Biochemist: Which surface does this 64-residue minibinder cover? The target is a PglD N-terminal domain-containing protein from Alteromonadaceae.

Target sequence: MINKLIIIGASGHGKVAADCAQASRRFSDIHFLDQAYPQQKHNAHWEVVGHADDVANYIASDTLFFVAIGNNAIRARVSAELHALHCSFATLIHPSAQVSKHSEVGVGSLICANATVNIASKIGQGSIINTASSVDHDCEIGDFVHIAPGSHLAGNVTVDEQSFIGIGSAIIQGCIVGHHSVVGAGSTVLSNIAPHTVVAGSPAKKINNNN

Starting binder: LNLYRVLARLVQNIAKQEVGSEKYDRKMEVLIRLLRDNPQLIEPIKEVAKEYLTGEQYKFIENV

Modelled complex:
């Protein structure tokens, strides 16, 4: 049976999710819900069919949901509310992504075009492995993590829940990025990062707390 | 998302369905499960339901 897909969030990231879902050929229909409805009725060539508060009206046995919200905390909260409504989630993997069959990808996650998830790695729920990023062997990626485009994690890296790895960053083997932390764009991470911490630079250094 | 607003909109949508239809029954089932899992919302949603549901439509949620 081919499912229907409802995407929450009709923004730029929403287009990425819809394009990925369409390329997979898994869905008969791809539609959006967004808080800008009815002022916004399309996101590219996909329809926005209702307000985000109408999500319960779309719950059906043939319908999967995907939360296309870039902010990790907001994506987690919206995902929790959809779970409370008994929504079933889609996991979206672009056909050009290279995902080892010996890895695990949690429900509601997005693996974008040209991304790599190597052997024995685990990706949590609702996480984003964005365009052309790579997660090498034996990594542990938590829930609602965002690995931004062009970032590269070496083997045995841990990125705990709700952390953000900024565009074009590199993380050496064995490092742990604590939960709710931010790695700034283009950083080189050479050591562990405490939770609730913002680092940036090459080598990456703490520049702030992440409250 | 505001869960109360989601449930209220679901009630409004149910009111547009023909009682006994497959769409009505499915949405009613969702509403009942959500109220059981979120008991703090039972009384507020019953008040909204009185405004939009007929006596027959309302009877499915009256005993939740």
């Amino acid at each position: 049976m081919i499912n229907k897909l409802i995407i929450i969030g009709a923004s730029g990231h929403g287009k990425v999710a819809a394009d990925c879902a369409q390329a997979s050929r898994r869905f008969s229909d791809i539609h959006f819900l967004d808080q800008a409805y009815p002022q916004q009725k399309h996101n590219a060539h996909w329809e926005v069919v209702g307000h985000a508060d109408d999500v319960a009206n779309y719950i059906a046995s043939d319908t999967l949901f995907f939360v296309a919200i870039g902010n990790n905390a907001i994506r987690a909260r919206v995902s929790a509310e959809l779970h409370a409504l008994h929504c079933s989630f889609a996991t979206l993997i672009h056909p050009s992504a290279q995902v080892s069959k010996h890895s695990e990808v949690g429900v509601g996650s997005l693996i974008c075009a040209n991304a790599t998830v190597n052997i024995a790695s685990k990706i949590g729920q609702g996480s984003i492995i964005n365009t052309a990023s790579s997660v090498d062997h034996d990594c542990e990626i938590g829930d609602f993590v965002h690995i931004a485009p062009g970032s590269h994690l070496a083997g045995n890296v841990t990125v705990d829940e709700q952390s953000f790895i900024g565009i074009g960053s590199a993380i050496i083997q064995g490092c742990i990025v604590g939960h709710h932390s931010v790695v700034g764009a283009g950083s080189t991470v050479l050591s562990n990062i405490a939770p609730h911490t913002v680092v940036a630079g090459s080598p990456a250094k703490k520049i702030n707390n992440n409250n | 998302l505001n869960l109360y607003r989601v449930l209220a909109r679901l009630v409004q949508n149910i009111a547009k369905q023909e009682v006994g239809s497959e769409k009505y029954d499915r949405k009613m089932e969702v509403l009942i499960r959500l109220l059981r899992d979120n008991p703090q919302l039972i009384e507020p949603i019953k008040e909204v339901a009185k405004e939009y549901l007929t006596g027959e439509q309302y009877k499915f949620i009256e005993n939740v």

Structural biologist: Two binder helices lie across a pair of helical stretches and their adjoining loops, a patch mixing hydrophobic, polar and acidic side chains. Every structure and binding outcome here is computed, and none is measured.

Biochemist: Each mutant faces the incumbent, the best design so far. What does Leu10 to Ala do? That leucine, in the binder's first helix, rests on target Ala56 and Asn57.

Structural biologist: Predicted affinity falls sharply. The mutant cannot be placed reliably, but alanine is probably too short to cover that surface.

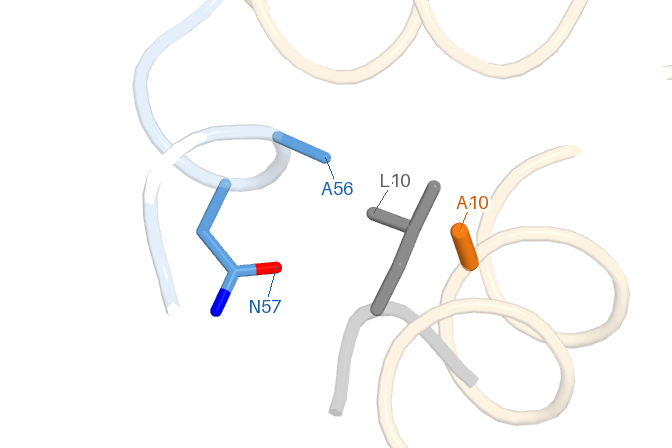
Leu10 to Ala, overlaid on the earlier pose, with the old side chain gray, the new one orange, and target Ala56 and Asn57 blue. Here and below, any dashes link polar atoms that lie close in one sampled model; the description keeps to bonds found in a majority of the models.

Biochemist: And Val6 to Ile? The valine sits against target Asp53, Val55 and Leu85.

Structural biologist: Predicted affinity falls, with no dependable binding pose. The site may lack room for an extra methyl group.

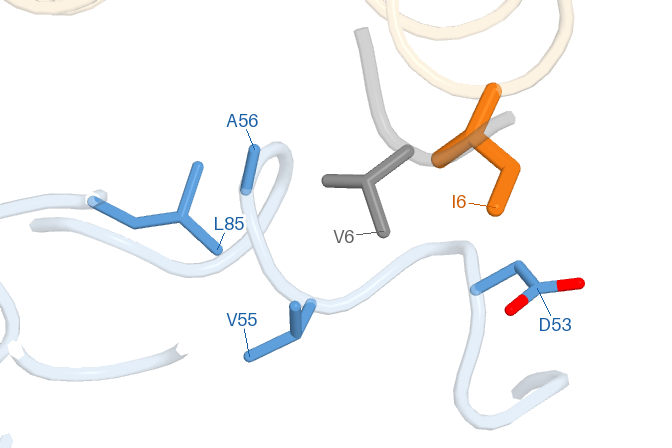
Val6 to Ile, overlaid on the earlier pose, with target Asp53, Val55, Ala56 and Leu85.

Biochemist: In the second helix, Arg26 only grazes target Ile59 and Ala60. What about Arg26 to Asn?

Structural biologist: Predicted affinity rises greatly, making this the incumbent. Asn26 hydrogen-bonds to the backbone of target Ile59, which its short amide seems well placed to reach. Elsewhere, binder Leu1 gains a backbone hydrogen bond to target Glu81, while binder Leu3 leaves target Leu85.

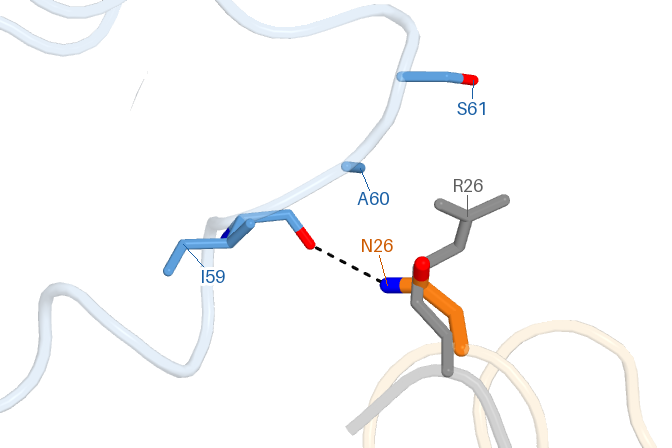
Arg26 to Asn, beside target Ile59, Ala60 and Ser61.

Biochemist: Then Asn26 to Ala, replacing the side chain bonded to target Ile59?

Structural biologist: There is a fall in predicted affinity. Alanine keeps no lasting contact with the target, supporting the idea that the amide's hydrogen bond matters.

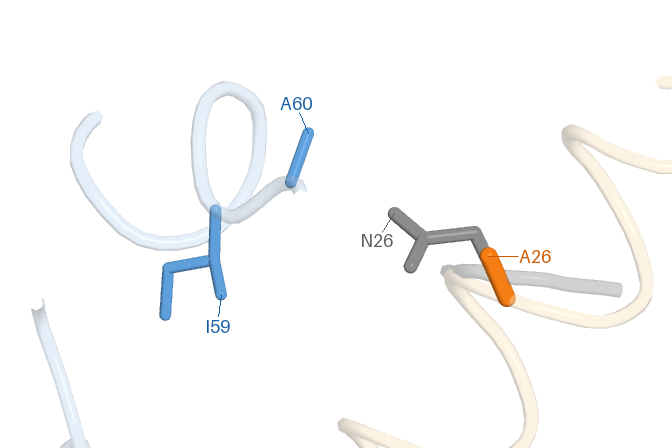
Asn26 to Ala, near target Ile59 and Ala60.

Biochemist: Asn13, in the first helix, leans on target Asn57. How does Asn13 to Asp fare?

Structural biologist: Predicted affinity holds about level, so the incumbent stays. Aspartate still touches Asn57, and binder Val6 picks up target Ala56. The similar shape apparently serves as well despite the charge.

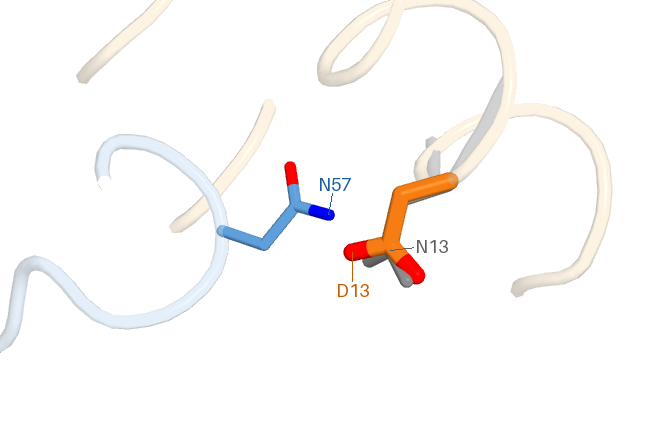
Asn13 to Asp, next to target Asn57.

Biochemist: What about Leu10 to Phe? In the incumbent, the leucine contacts target Ala56.

Structural biologist: This mutant's predicted affinity falls steeply. The ring touches target Ala56 and Asn57, and binder Leu3 regains target Leu85, but binder Leu1, Asn26 and Lys27 lose their hydrogen bonds. The bulk may push the binder out of register.

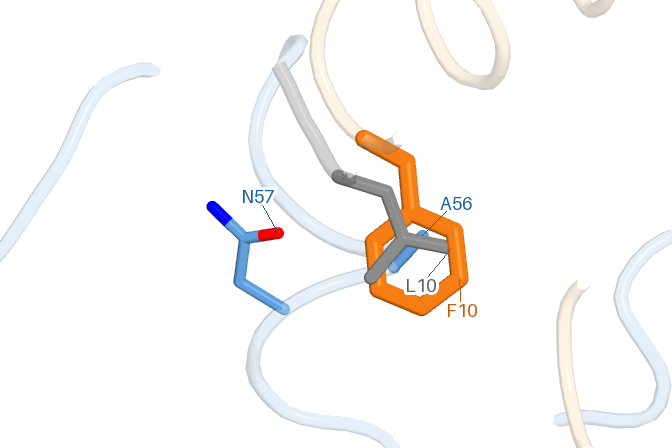
Leu10 to Phe, with target Ala56 and Asn57.

Biochemist: Lys27, in the second helix, hydrogen-bonds to the backbone of target Asn57. What follows from Lys27 to Thr?

Structural biologist: A large fall in predicted affinity. Threonine makes no stable target contact, although binder Val6 gains target Ala56 and binder Leu10 gains target Asn57. Reaching that backbone probably takes lysine's length.

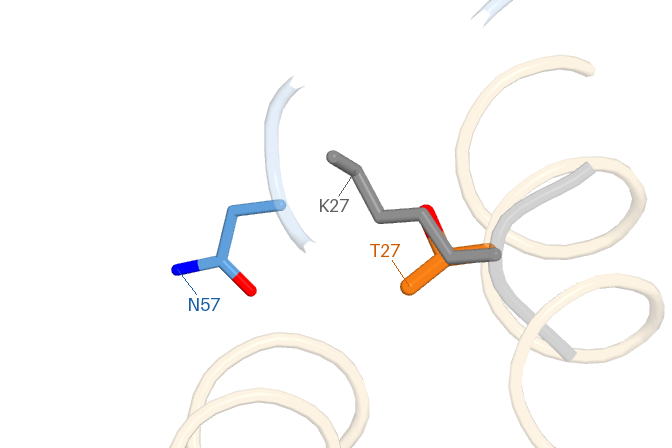
Lys27 to Thr, near target Asn57.

Biochemist: Further along that helix, Val30 lies against target Ile59. And Val30 to Ile?

Structural biologist: Predicted affinity falls. Isoleucine touches the same residue, so the contacts do not explain why.

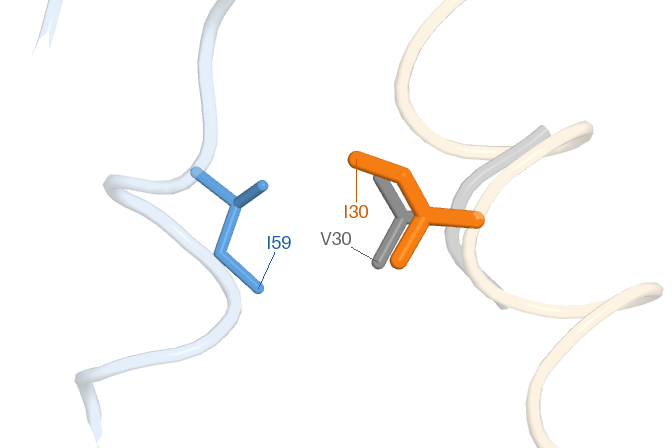
Val30 to Ile, beside target Ile59.

Biochemist: How about Leu10 to Ile, swapping the residue on target Ala56 for its isomer?

Structural biologist: Predicted affinity falls a long way, and no trustworthy pose emerges. Size and hydrophobicity hardly change, so branching next to the backbone is the likely problem.

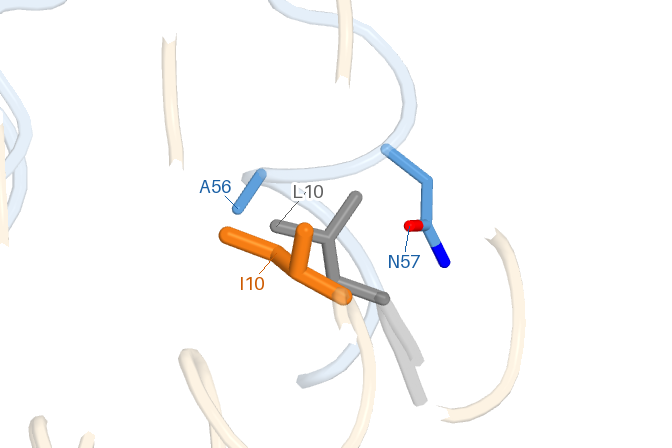
Leu10 to Ile, with target Ala56 and Asn57.

Biochemist: And Leu10 to Asn, at that same contact with target Ala56?

Structural biologist: The fall in predicted affinity is again large, and the binder's placement is uncertain. Asparagine branches like leucine, but its polar amide presumably suits alanine's methyl group poorly.

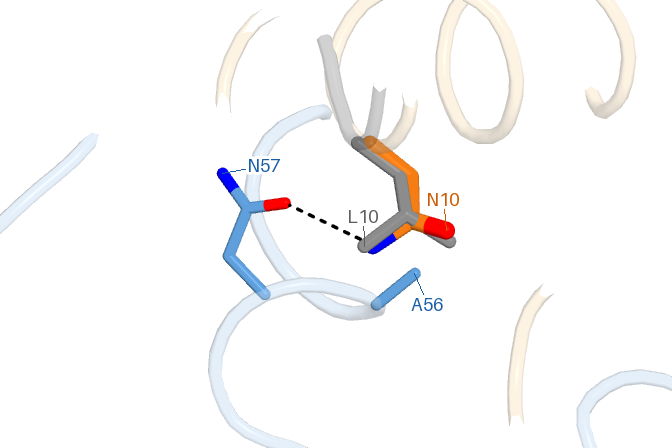
Leu10 to Asn, with target Ala56 and Asn57.

Biochemist: What does Leu10 to His do opposite target Ala56?

Structural biologist: Predicted affinity falls heavily. Histidine still meets Ala56, binder Leu3 regains target Leu85, and binder Lys27 adds a hydrogen bond to target Asn57, but binder Arg33 no longer rests on target His86. Taken together, these mutants suggest the site needs both leucine's shape and its nonpolar character.

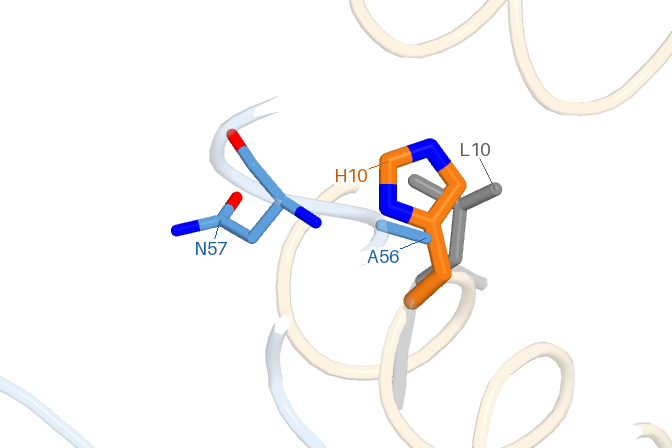
Leu10 to His, with target Ala56 and Asn57.

Biochemist: Glu18 sits in a binder loop without persistent target contact. What about the charge reversal Glu18 to Lys?

Structural biologist: Predicted affinity is essentially unchanged, and the edit is not kept. Lysine does not engage the target either, so the charge is probably too remote to matter.

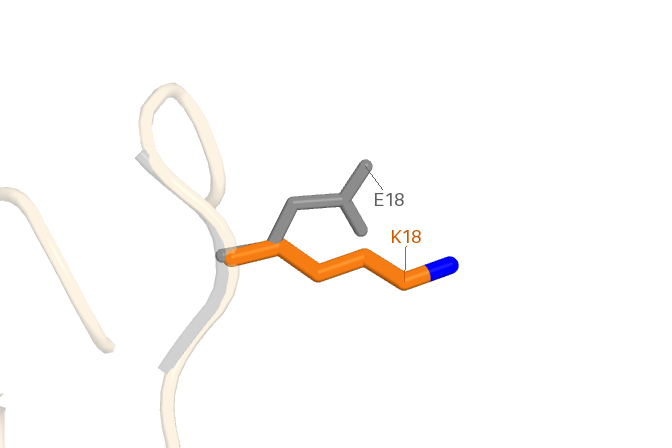
Glu18 to Lys, with no target residue close enough to draw.

Biochemist: Leu1, in the binder's terminal loop, touches target Ala52 and Glu81, and its backbone bonds to Glu81. How does Leu1 to Met compare?

Structural biologist: Predicted affinity rises, and this mutant becomes the incumbent. Methionine keeps those contacts and adds target Val55 and Leu82. Its flexible, unbranched chain seems to reach further into the hydrophobic patch.

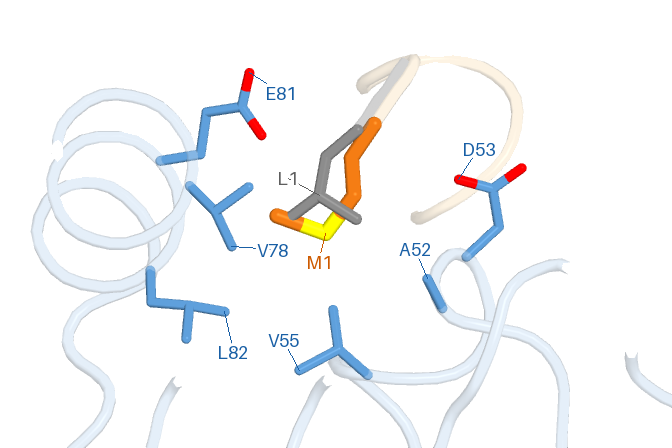
Leu1 to Met, among target Ala52, Val55, Glu81 and Leu82.

Biochemist: And Asn13 to Gly, removing a side chain that lies on target Asn57?

Structural biologist: That brings a rise in predicted affinity, so Gly13 is carried forward. Glycine only brushes Asn57, but that target residue gains a hydrogen bond with the backbone of binder Arg9, another with binder Lys27, and contact with binder Leu10. Glycine usually destabilizes helices, yet here the cleared space may let Asn57 settle closer.

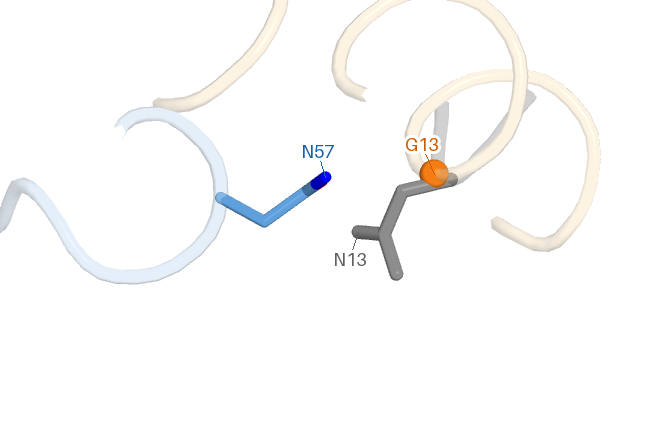
Asn13 to Gly, next to target Asn57.

Biochemist: Besides that backbone bond, binder Arg9 contacts target His51, Asp53 and Asp54, forming a salt bridge with Asp54. What about Arg9 to Met?

Structural biologist: Predicted affinity falls. Methionine keeps the backbone bond and still touches the aspartates, but loses His51 and the salt bridge. This acidic stretch likely prefers a positive charge.

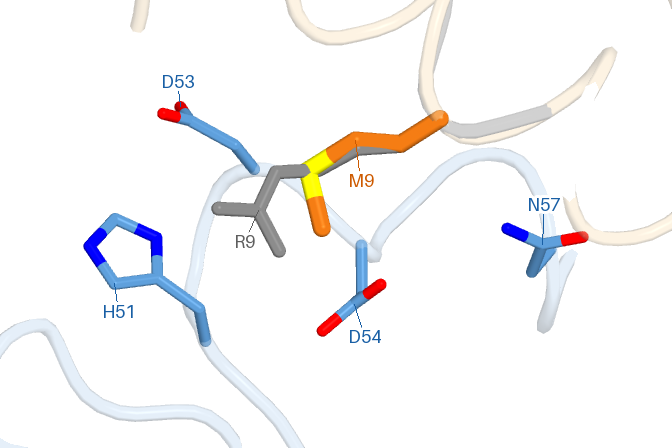
Arg9 to Met, with target His51, Asp53, Asp54 and Asn57.

Biochemist: Binder Met1 now nestles against target Val55, Glu81 and Leu82. What happens with Met1 to Phe?

Structural biologist: Predicted affinity stays about the same, and the incumbent keeps methionine. The ring adds target Ala52 and Val78 while the backbone bond to Glu81 persists. Methionine may already supply most of what this patch rewards.

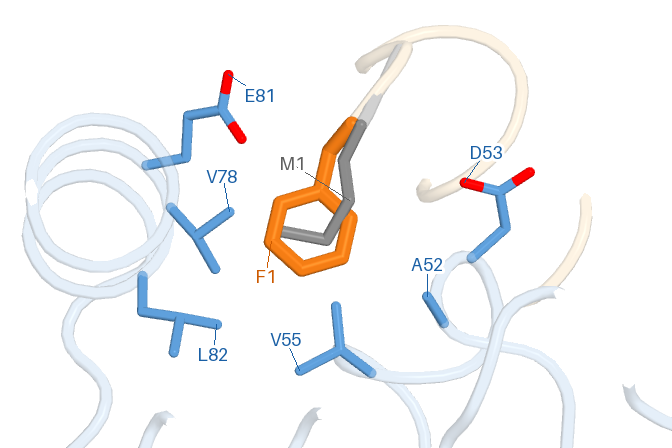
Met1 to Phe, among target Ala52, Val55, Val78, Glu81 and Leu82.

Biochemist: Which design ranks best overall?

Structural biologist: The one combining Arg26 to Asn, Leu1 to Met and Asn13 to Gly. Its predicted affinity is far above the starting binder's, and its interface is modelled with confidence.

Its sequence: MNLYRVLARLVQGIAKQEVGSEKYDNKMEVLIRLLRDNPQLIEPIKEVAKEYLTGEQYKFIENV

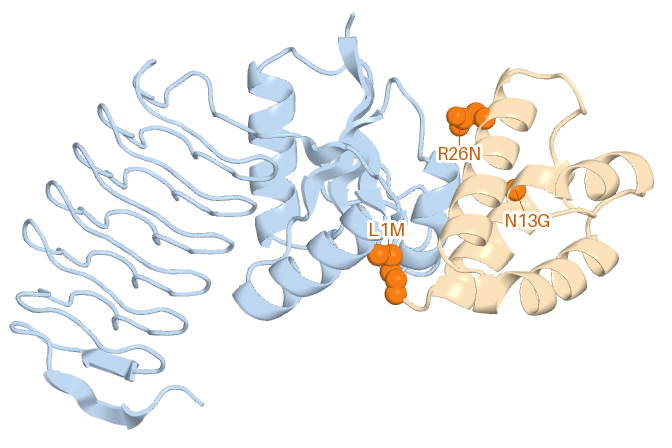
The whole final complex, with the target pale blue, the binder pale orange and side chains that differ from the start as orange spheres.

Biochemist: So what does this target want from a binder?

Structural biologist: The predictions favor closely fitted hydrophobic contacts, above all leucine at binder position 10, against target Ala56 and Asn57. They favor valine at 6, against target Asp53 and Val55, valine at 30, against target Ile59, and methionine or phenylalanine at 1, reaching target Val55 and Leu82.

Around these, they favor binder Asn26 and Lys27 bonding to the target backbone at Ile59 and Asn57, binder Arg9 pairing with target Asp54, and glycine at 13. Binder Arg5 also pairs with target Asp53, and binder Arg33 and Leu34 cover target Leu85 and His86, though no mutant tests them.

The predictions argue against changing the shape or polarity of binder Leu10, enlarging either valine to isoleucine, or removing the side-chain hydrogen bonds at 26 and 27 or the charge at 9.